# A nanobody against a DUF1573 protein, substitution by substitution

How does a small binder hold on to a surface where exposed strands and greasy side chains lie next to acidic ones? It must satisfy backbone hydrogen bonds and cover hydrophobic patches without stranding a charge. That was the problem posed by a DUF1573 domain-containing protein from Capnocytophaga canis.

Here is the target: MSYKYFLIFLFLLISCQEKKTKTGSVKQASRSVEYEVSEGVLEPKRNRIKIQNVKKGERLVQRFILSNTGTEMVRILGNDASCNCTEVLISKKEIQPTDTISVQMIIETSDKEVGNHNVNTVLTTNGKQKFYNLEIDFTVVTND

And here is the starting nanobody: EVQLVESGGGLVQAGGSLRLSCVASGINVGSHNLAWYRQPPGNERDWVATISREYIIRADSVKGRFTVSRDNAKNTLYLQMNSLEPEDTATYYCWDFKHNIWGQGTLVTVSS

Structure prediction before any mutation:
């Protein structure tokens, strides 16, 4: 009696031992989104700002204005700031003809040494010009 | 410290295919914006494609024929070129816009 039940139970345990081949790479593969080019023309009012006499620990807030002077919508695809001290806020990412946007750069200076600094962000677009460099030069002084 | 090295160029008949490689060091291909440009003999550099972590964009002149990809484990950017035409003859460059670093280029010649 007991031998029959023992053999059946052992057989079921053995048949549960299967190697698993994970196939998650097929479904889990991340795809990049492909965008179309645009004939739109995004023009910055200025691409460089200079600031003197920044007190260490001051939070700098600076704004760049860009206008679409072309005939097609321009999309901002991304931005890449030079340091983690910089937050970039873009008012919108799709800029219609004749419209403007602002790119706001917020810089934390508490970890900046006294002296001259440069930070930037690079915008990538689908317009006629693919890349924009927006720069801020600033001089940190002591809090005395 | 950032370096980009292109390879895979050569002579190919019209209608043929080539795959270009751009091996990077000092940056991570998977997290940076990189671009392919080409410079035809005696002409200005033309933008071909941009790739980032989240997007791709290609020039209209190469859509359907060129594919951009990367291998993060090999830190390498690829340009697969199919259905090559004589006007595709150029030196091909990869570029890191953030650091303004260009590779040395690799020459592609497409004969009719």
């Amino acid at each position: 009696m007991s031998y029959k039940y023992f053999l059946i139970f052992l057989f079921l345990l053995i048949s549960c031992q299967e190697k698993k081949t994970k196939t998650g790479s097929v479904k889990q593969a991340s795809r990049s989104v492909e965008y179309e080019v645009s004939e739109g023309v995004l023009e910055p009012k200025r691409n460089r700002i200079k600031i003197q006499n920044v007190k260490k620990g001051e939070r700098l807030v600076q704004r760049f204005i860009l206008s679409n002077t072309g005939t097609e919508m321009v999309r901002i695809l991304g931005n890449d700031a030079s340091c983690n001290c910089t937050e970039v806020l873009i008012s919108k990412k799709e800029i219609q003809p004749t419209d403007t946007i602002s790119v706001q750069m917020i810089i934390e200076t508490s970890d900046k040494e006294v002296g001259n600094h440069n930070v930037n962000t690079v915008l990538t677009t689908n317009g006629k010009q693919k890349f924009y460099n927006l720069e801020i030069d600033f001089t940190v002084v002591t809090n005395d | 410290e950032v370096q980009l090295v292109e390879s895979g160029g050569g002579l190919v008949q019209a209608g043929g295919s080539l795959r270009l490689s751009c091996v990077a060091s000092g940056i991570n291909v998977g997290s940076h914006n990189l671009a392919w440009y080409r410079q035809p003999p005696g002409n200005e550099r033309d933008w071909v494609a941009t790739i980032s972590r989240e997007y791709i964009i290609r020039a209209d002149s190469v859509k359907g024929r060129f594919t951009v990809s990367r291998d993060n484990a090999k830190n390498t950017l690829y340009l697969q070129m199919n259905s090559l035409e004589p006007e595709d003859t150029a030196t091909y460059y990869c570029w890191d816009f953030k650091h303004n670093i260009w590779g040395q280029g690799t020459l592609v010649t497409v004969s009719s």

Every structure, and every judgment that binding rose, fell or held steady, came from computation rather than measurement. Numbering runs sequentially along each chain, not by an antibody scheme.

In the starting model, the binder's CDR2 paired backbone to backbone with target V33 and Y35, while its CDR3 lay against target D80, V122 and F131. Each step made substitutions in the reference, meaning the best binder so far, and was compared with it.

## R53G/R58Y

The R53G/R58Y variant was predicted to be far less able to bind. In CDR2, R53 had only grazed target S32, while R58 had formed a salt bridge with target E34. Tyrosine cannot supply that charge, which may have mattered, but the variant had no reliable pose to inspect. We kept the starting design.

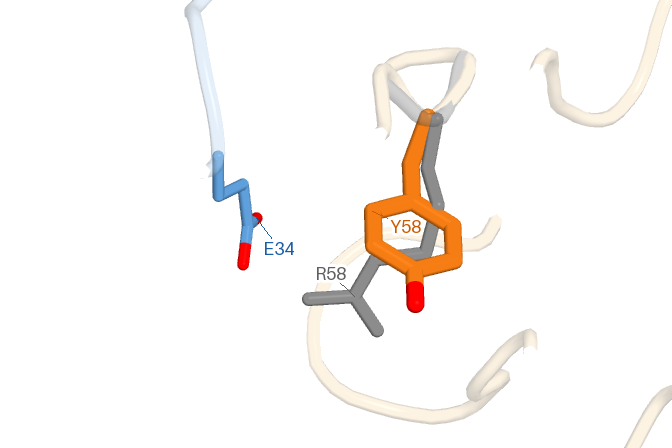
R58Y beside target E34, with the old side chain gray, the new one orange and target residues blue. Dashes in these pictures mark polar contacts in a single prediction; the description keeps to bonds found in a majority of the models.

## R53K/K98N

Computationally, R53K/K98N compared very unfavorably with the reference. Again, no convincing pose emerged. Lysine preserved the charge at 53, whereas asparagine removed the charge with which K98, in CDR3, had paired with target D80. That made K98N the likelier culprit, though it was not isolated.

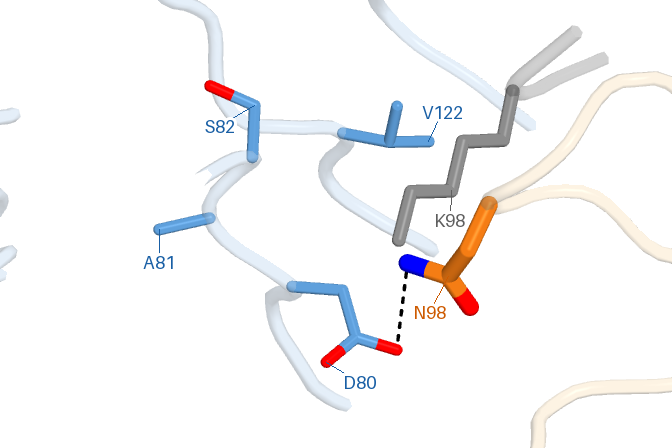
K98N with target D80, A81, S82 and V122.

## R53G/F97I

Versus the reference, R53G/F97I was predicted to bind better, and it became the new reference. G53 made no lasting contact, and I97, in CDR3, touched target V122 and F131 just as the phenylalanine had. The differences lay elsewhere. Binder N33 settled against target D80, binder S52 hydrogen-bonded to the backbone of target L77, and binder Y55 traded target T124 for V33. Since glycine was tolerated here, suspicion for the first step fell on R58Y.

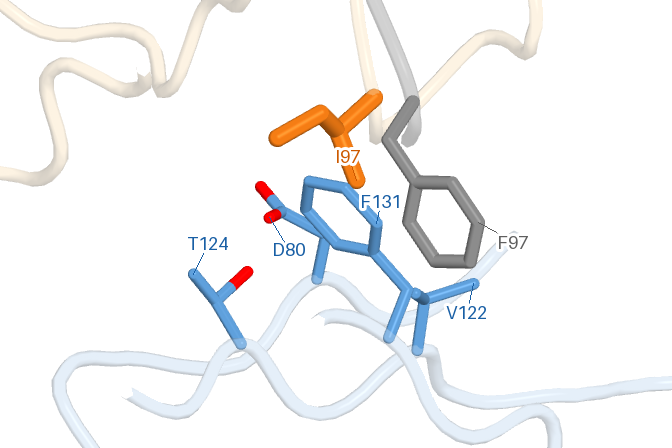
F97I with target D80, V122, T124 and F131, the old binder laid onto the new pose.

## I97F

The computed outcome of I97F was a large loss of binding. This reversal left G53 in place, so it showed that the isoleucine mattered. The ring still reached target V122 and F131, and binder K98 regained its salt bridge, but binder N33 lost target D80 and binder S52 lost its backbone hydrogen bond. Perhaps the bulkier ring kept the neighboring loops from seating.

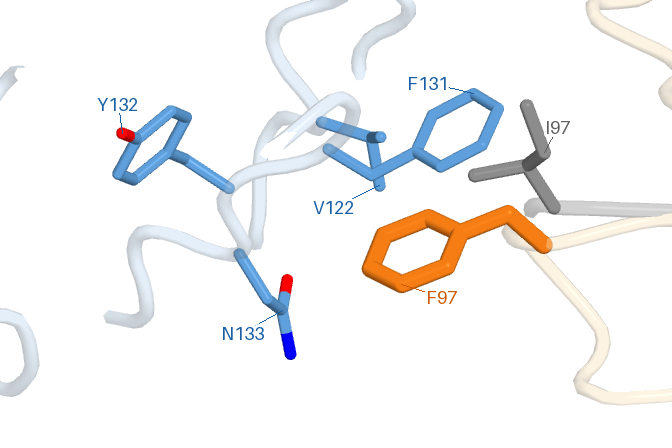
I97F with target V122, F131, Y132 and N133, the old binder laid onto the new pose.

## W95M/K98R

W95M/K98R gave a much worse predicted binder. In CDR3, W95 had rested on target F131, and methionine made no lasting contact. R98 formed a salt bridge with target D80 and spread over A81, S82 and V122, but the pose shifted, and binder N33 and S52 lost their hydrogen bonds to target D80 and L77. Extra contacts at one position did not rescue the pair.

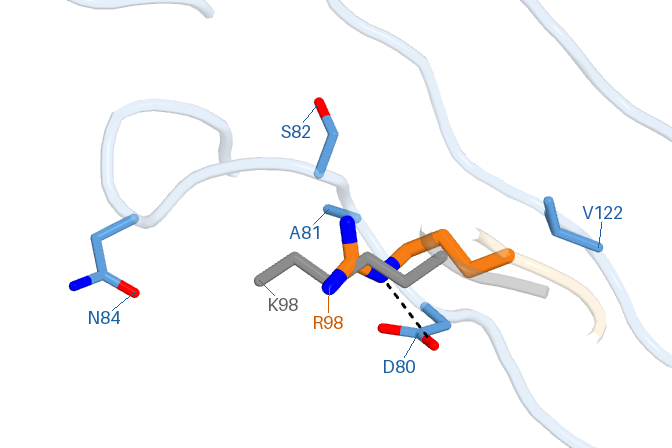
K98R with target D80, A81, S82, N84 and V122.

## I97T

I97T was judged destabilizing for binding in the model. Threonine kept target F131 but let go of V122, and binder S52 lost its hydrogen bond. Threonine branches like isoleucine but is shorter and polar, so it probably covered this hydrophobic patch less well.

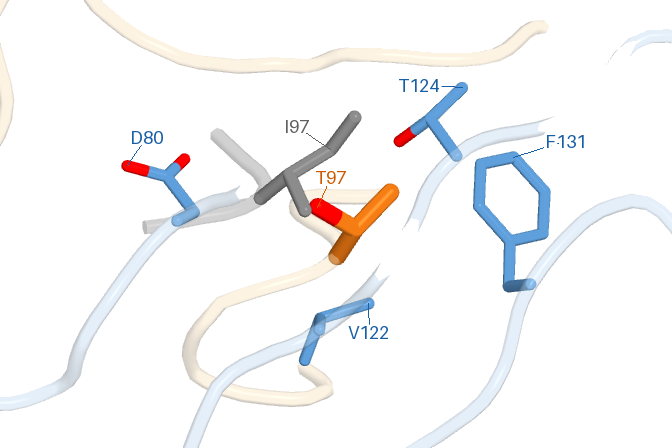
I97T with target D80, V122, T124 and F131.

## W95M

W95M alone was expected to leave the nanobody far less able to bind. The residue's contact with target F131 vanished, as did the hydrogen bond from binder S52. So this substitution was damaging without K98R, presumably because a flexible chain could not replace the broad face of an indole.

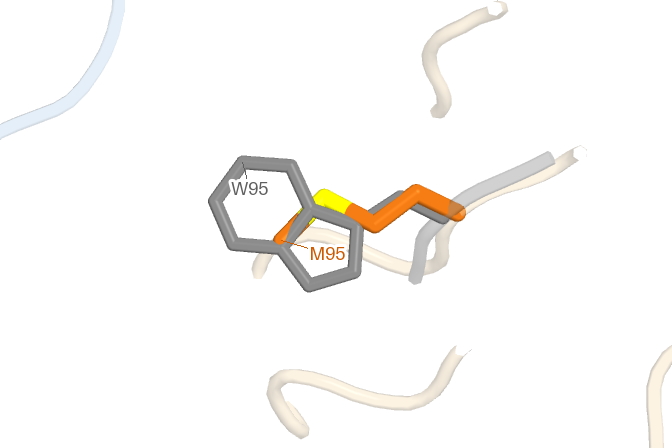
W95M, the old binder laid onto the new pose, with no target residue close enough to draw.

## H99S

Computationally, the binder carrying H99S compared favorably with the reference, and replaced it. Neither residue at this CDR3 position touched the target consistently, so the contacts did not explain the gain.

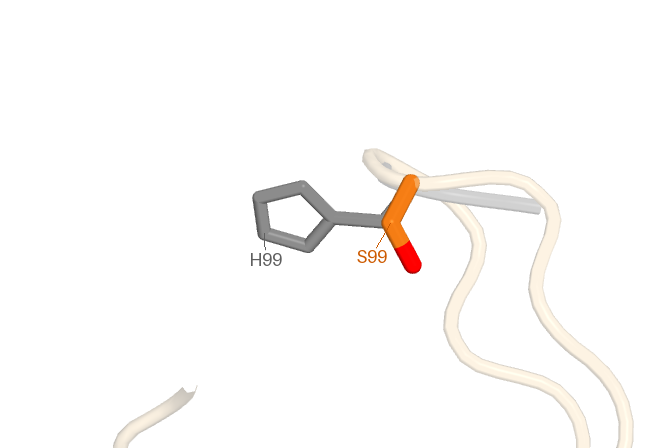
H99S, with no target residue close enough to draw.

## I56L/K98N

Versus the reference, I56L/K98N was predicted to bind far worse, and yielded no trustworthy pose. I56 had touched target S32 and paired its backbone with target V33 and Y35, while K98 had contacted target D80 and N84. Leucine favors strands less than isoleucine does, but this was also the second collapse involving K98N. Either could have been responsible.

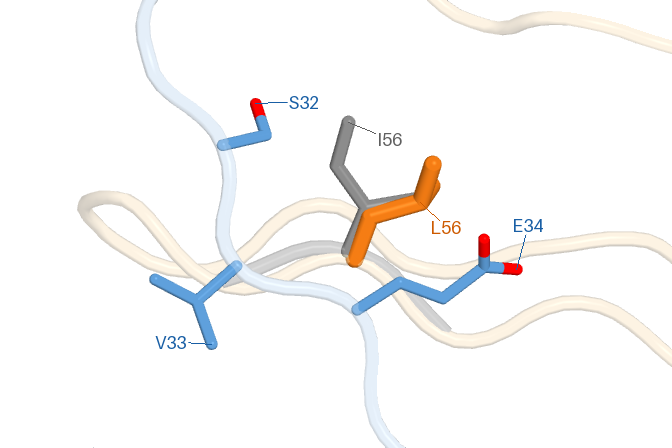
I56L with target S32, V33 and E34.

## S52A/I97L

The modelled outcome of S52A/I97L was a large loss of binding. In CDR2, alanine gave up the serine's hydrogen bond and packing with target L77, and merely brushed target T124. L97 kept only target F131, where isoleucine had also reached D80 and V122. Both positions lost contacts, so the blame could not be divided.

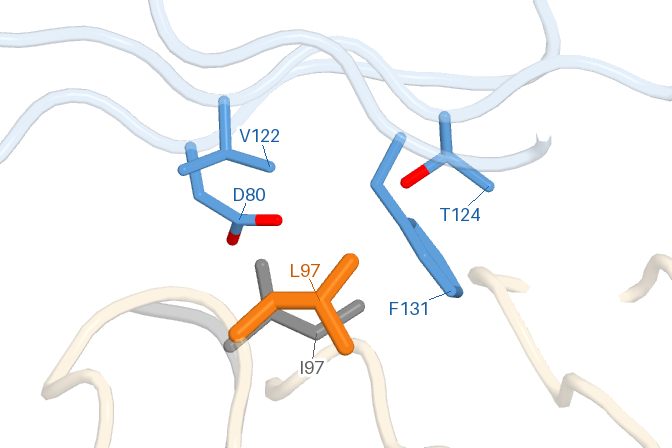
I97L with target D80, V122, T124 and F131.

## I56Y/I97L

I56Y/I97L made a much poorer binder by prediction. Y56 preserved the backbone pairing and added contacts with target V33 and E34. But L97 again missed target D80, binder N33 stopped packing there, and binder framework residues Y37 and W47 came off target F131. The recurrence suggested, without proving, that leucine's shape fitted poorly.

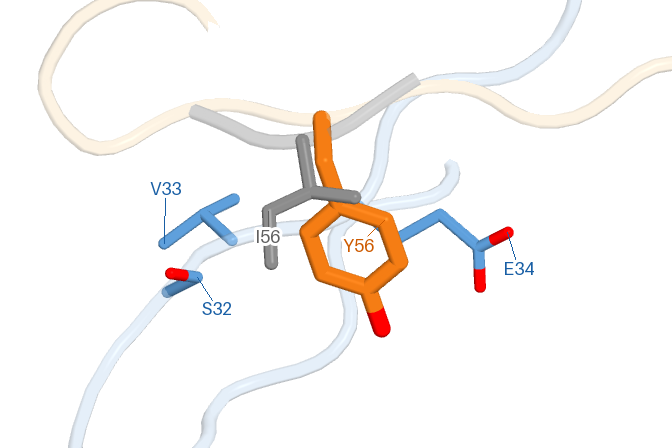
I56Y with target S32, V33 and E34.

## S31T/S52V

S31T/S52V was predicted to stabilize binding, and we carried both substitutions forward. Position 31, in CDR1, had no lasting contact before or after. V52 gave up the hydrogen bond but nestled against both target L77 and T124. A hydrophobic fill plausibly served better than the hydroxyl, although valine was never tested alone.

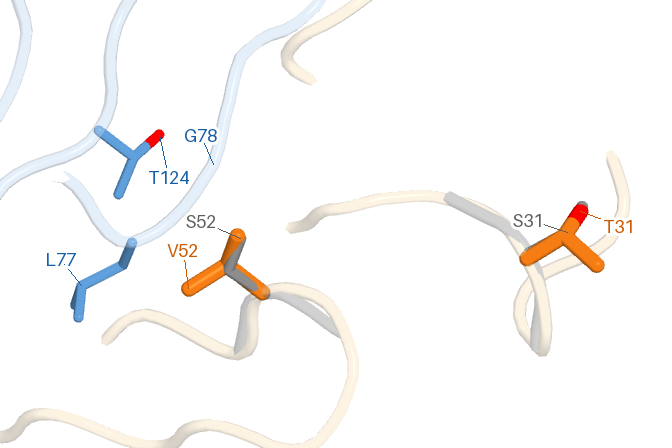
S52V and S31T with target L77, G78 and T124, the old binder laid onto the new pose.

## Y55W/I97F

The Y55W/I97F variant was expected to bind much less well. In CDR2, tryptophan kept the tyrosine's contacts with target V33, Y35 and L77. F97 lost target V122, and binder Y37 and T50 left target F131. Because I97F had already been costly alone, we learned little about tryptophan.

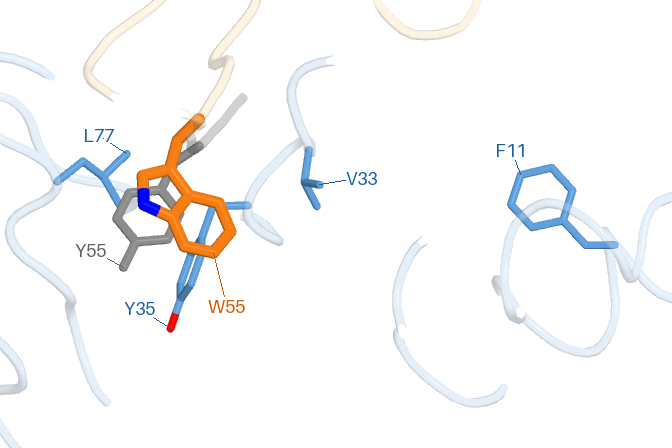
Y55W with target F11, V33, Y35 and L77.

## I56V/I57V

Computationally, I56V/I57V bound comparably to the reference, which stayed in place. V56 lost target S32 but kept the backbone pairing, and V57 still met target V37 and N126. This stretch of CDR2 apparently needed strand-friendly residues more than it needed the extra carbons.

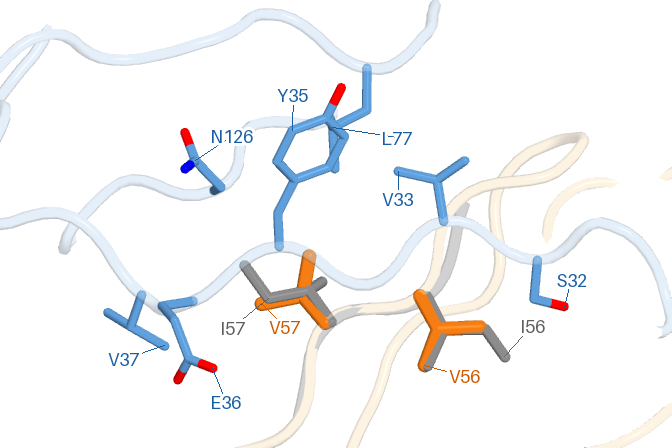
I57V and I56V with target S32, V33, Y35, E36, V37, L77 and N126.

## N33L/E54D

Versus the reference, N33L/E54D bound far worse in the prediction. In CDR1, leucine still touched target D80 but could not hydrogen-bond to it. In CDR2, D54 kept the backbone bond to target V33. Binder I97 also lost target D80, and binder I57 moved from target V37 to L77. Covering a carboxylate with hydrocarbon seemed the likelier cost, though the two substitutions were not separated.

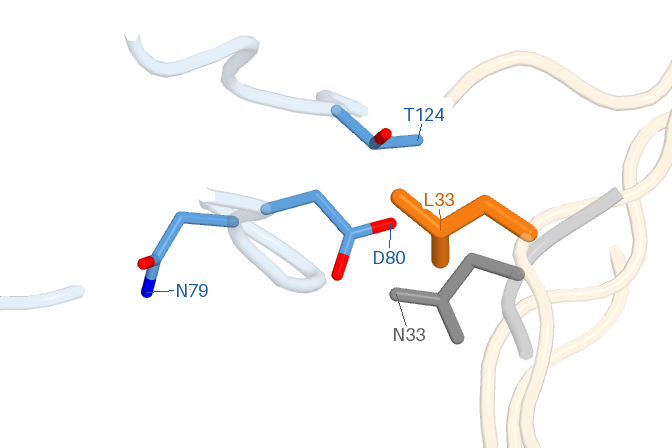
N33L with target N79, D80 and T124.

## W95R/I97V

The predicted outcome of W95R/I97V was a steep loss of binding. R95 still lay on target F131, V97 kept target V122 and F131 but not D80, and binder W47 lost F131. A charge in this hydrophobic cluster, a shorter side chain at 97, or both could have been the cause.

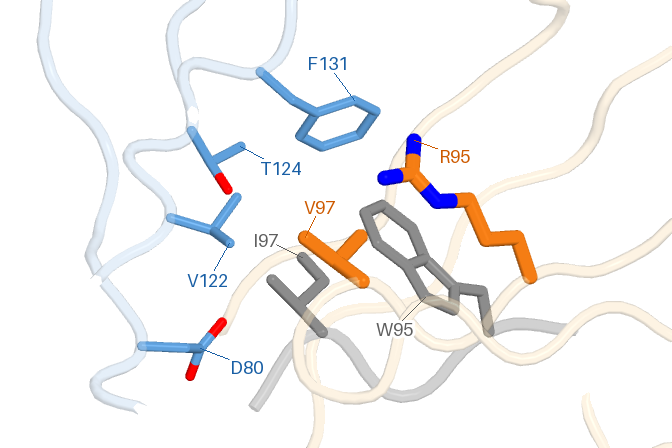
I97V and W95R with target D80, V122, T124 and F131.

## V52H/W95S

V52H/W95S gave a far weaker binder in the model. Histidine left target L77 and T124 to hydrogen-bond with D80, while binder N33 switched from D80 to T124. S95 made no lasting contact, and binder Y37 lost target F131. One polar partner had simply replaced another, while hydrophobic packing was surrendered at both positions.

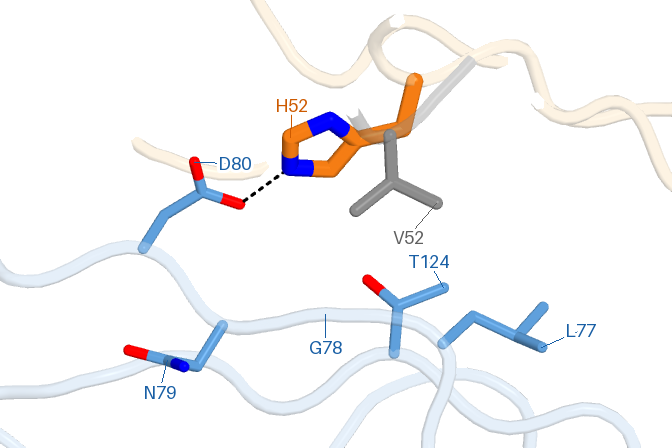
V52H with target L77, G78, N79, D80 and T124.

## I97N

I97N was computed to be strongly destabilizing for binding. Isoleucine had spanned target D80, V122 and F131, and with asparagine no dependable pose remained. A polar amide was probably ill suited to that largely greasy spot.

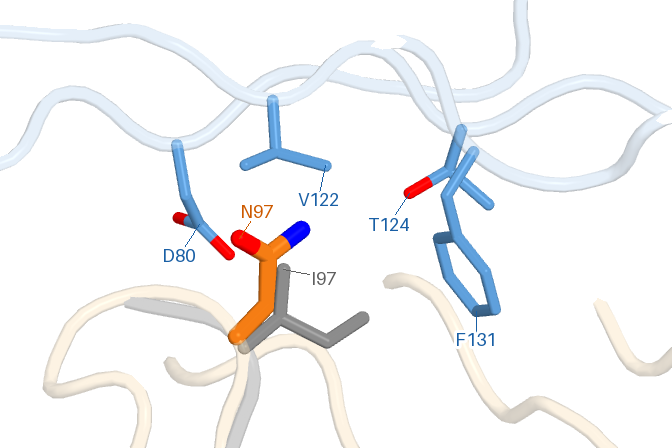
I97N with target D80, V122, T124 and F131.

## What this target wants

The best design carried S31T/S52V/R53G/F97I/H99S. It was predicted to bind far better than the start, with a confidently modelled interface.

Here is its sequence: EVQLVESGGGLVQAGGSLRLSCVASGINVGTHNLAWYRQPPGNERDWVATIVGEYIIRADSVKGRFTVSRDNAKNTLYLQMNSLEPEDTATYYCWDIKSNIWGQGTLVTVSS

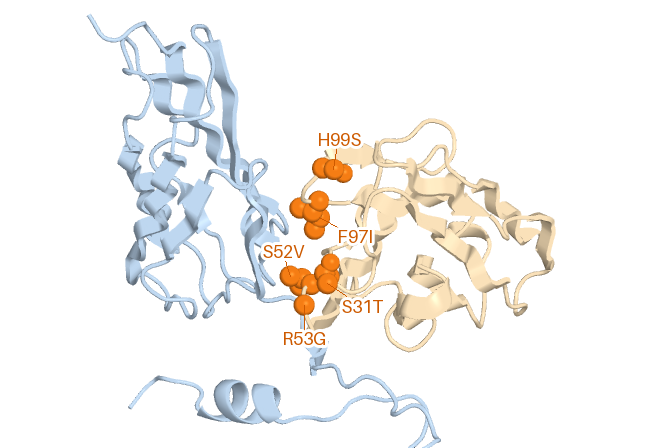
The final complex, target pale blue and binder pale orange, with side chains that differ from the start as orange spheres.

The predictions favored, first, a hydrophobic cluster around target F131, built from binder Y37, W47, T50, W95 and I97. Position 95 did best as tryptophan. Position 97 did best as isoleucine, with both the bulkier phenylalanine and the polar threonine and asparagine worse on their own.

Second, they favored a CDR2 strand, binder 54 to 56, paired with target V33 and Y35. Isoleucine or valine served at 56 and 57, binder Y55 covered target V33, Y35 and L77, and a compact valine at 52 filled in against target L77 and T124.

Third, they favored polar partners for the target's acids: binder N33 and K98 at D80, R58 at E34, and K63 at E36. That evidence was softer, since K63 was never varied and the others changed only in pairs.

What the predictions advised against was stripping those partners, thinning the cluster around target F131, or trusting an added contact that came at the expense of its neighbors.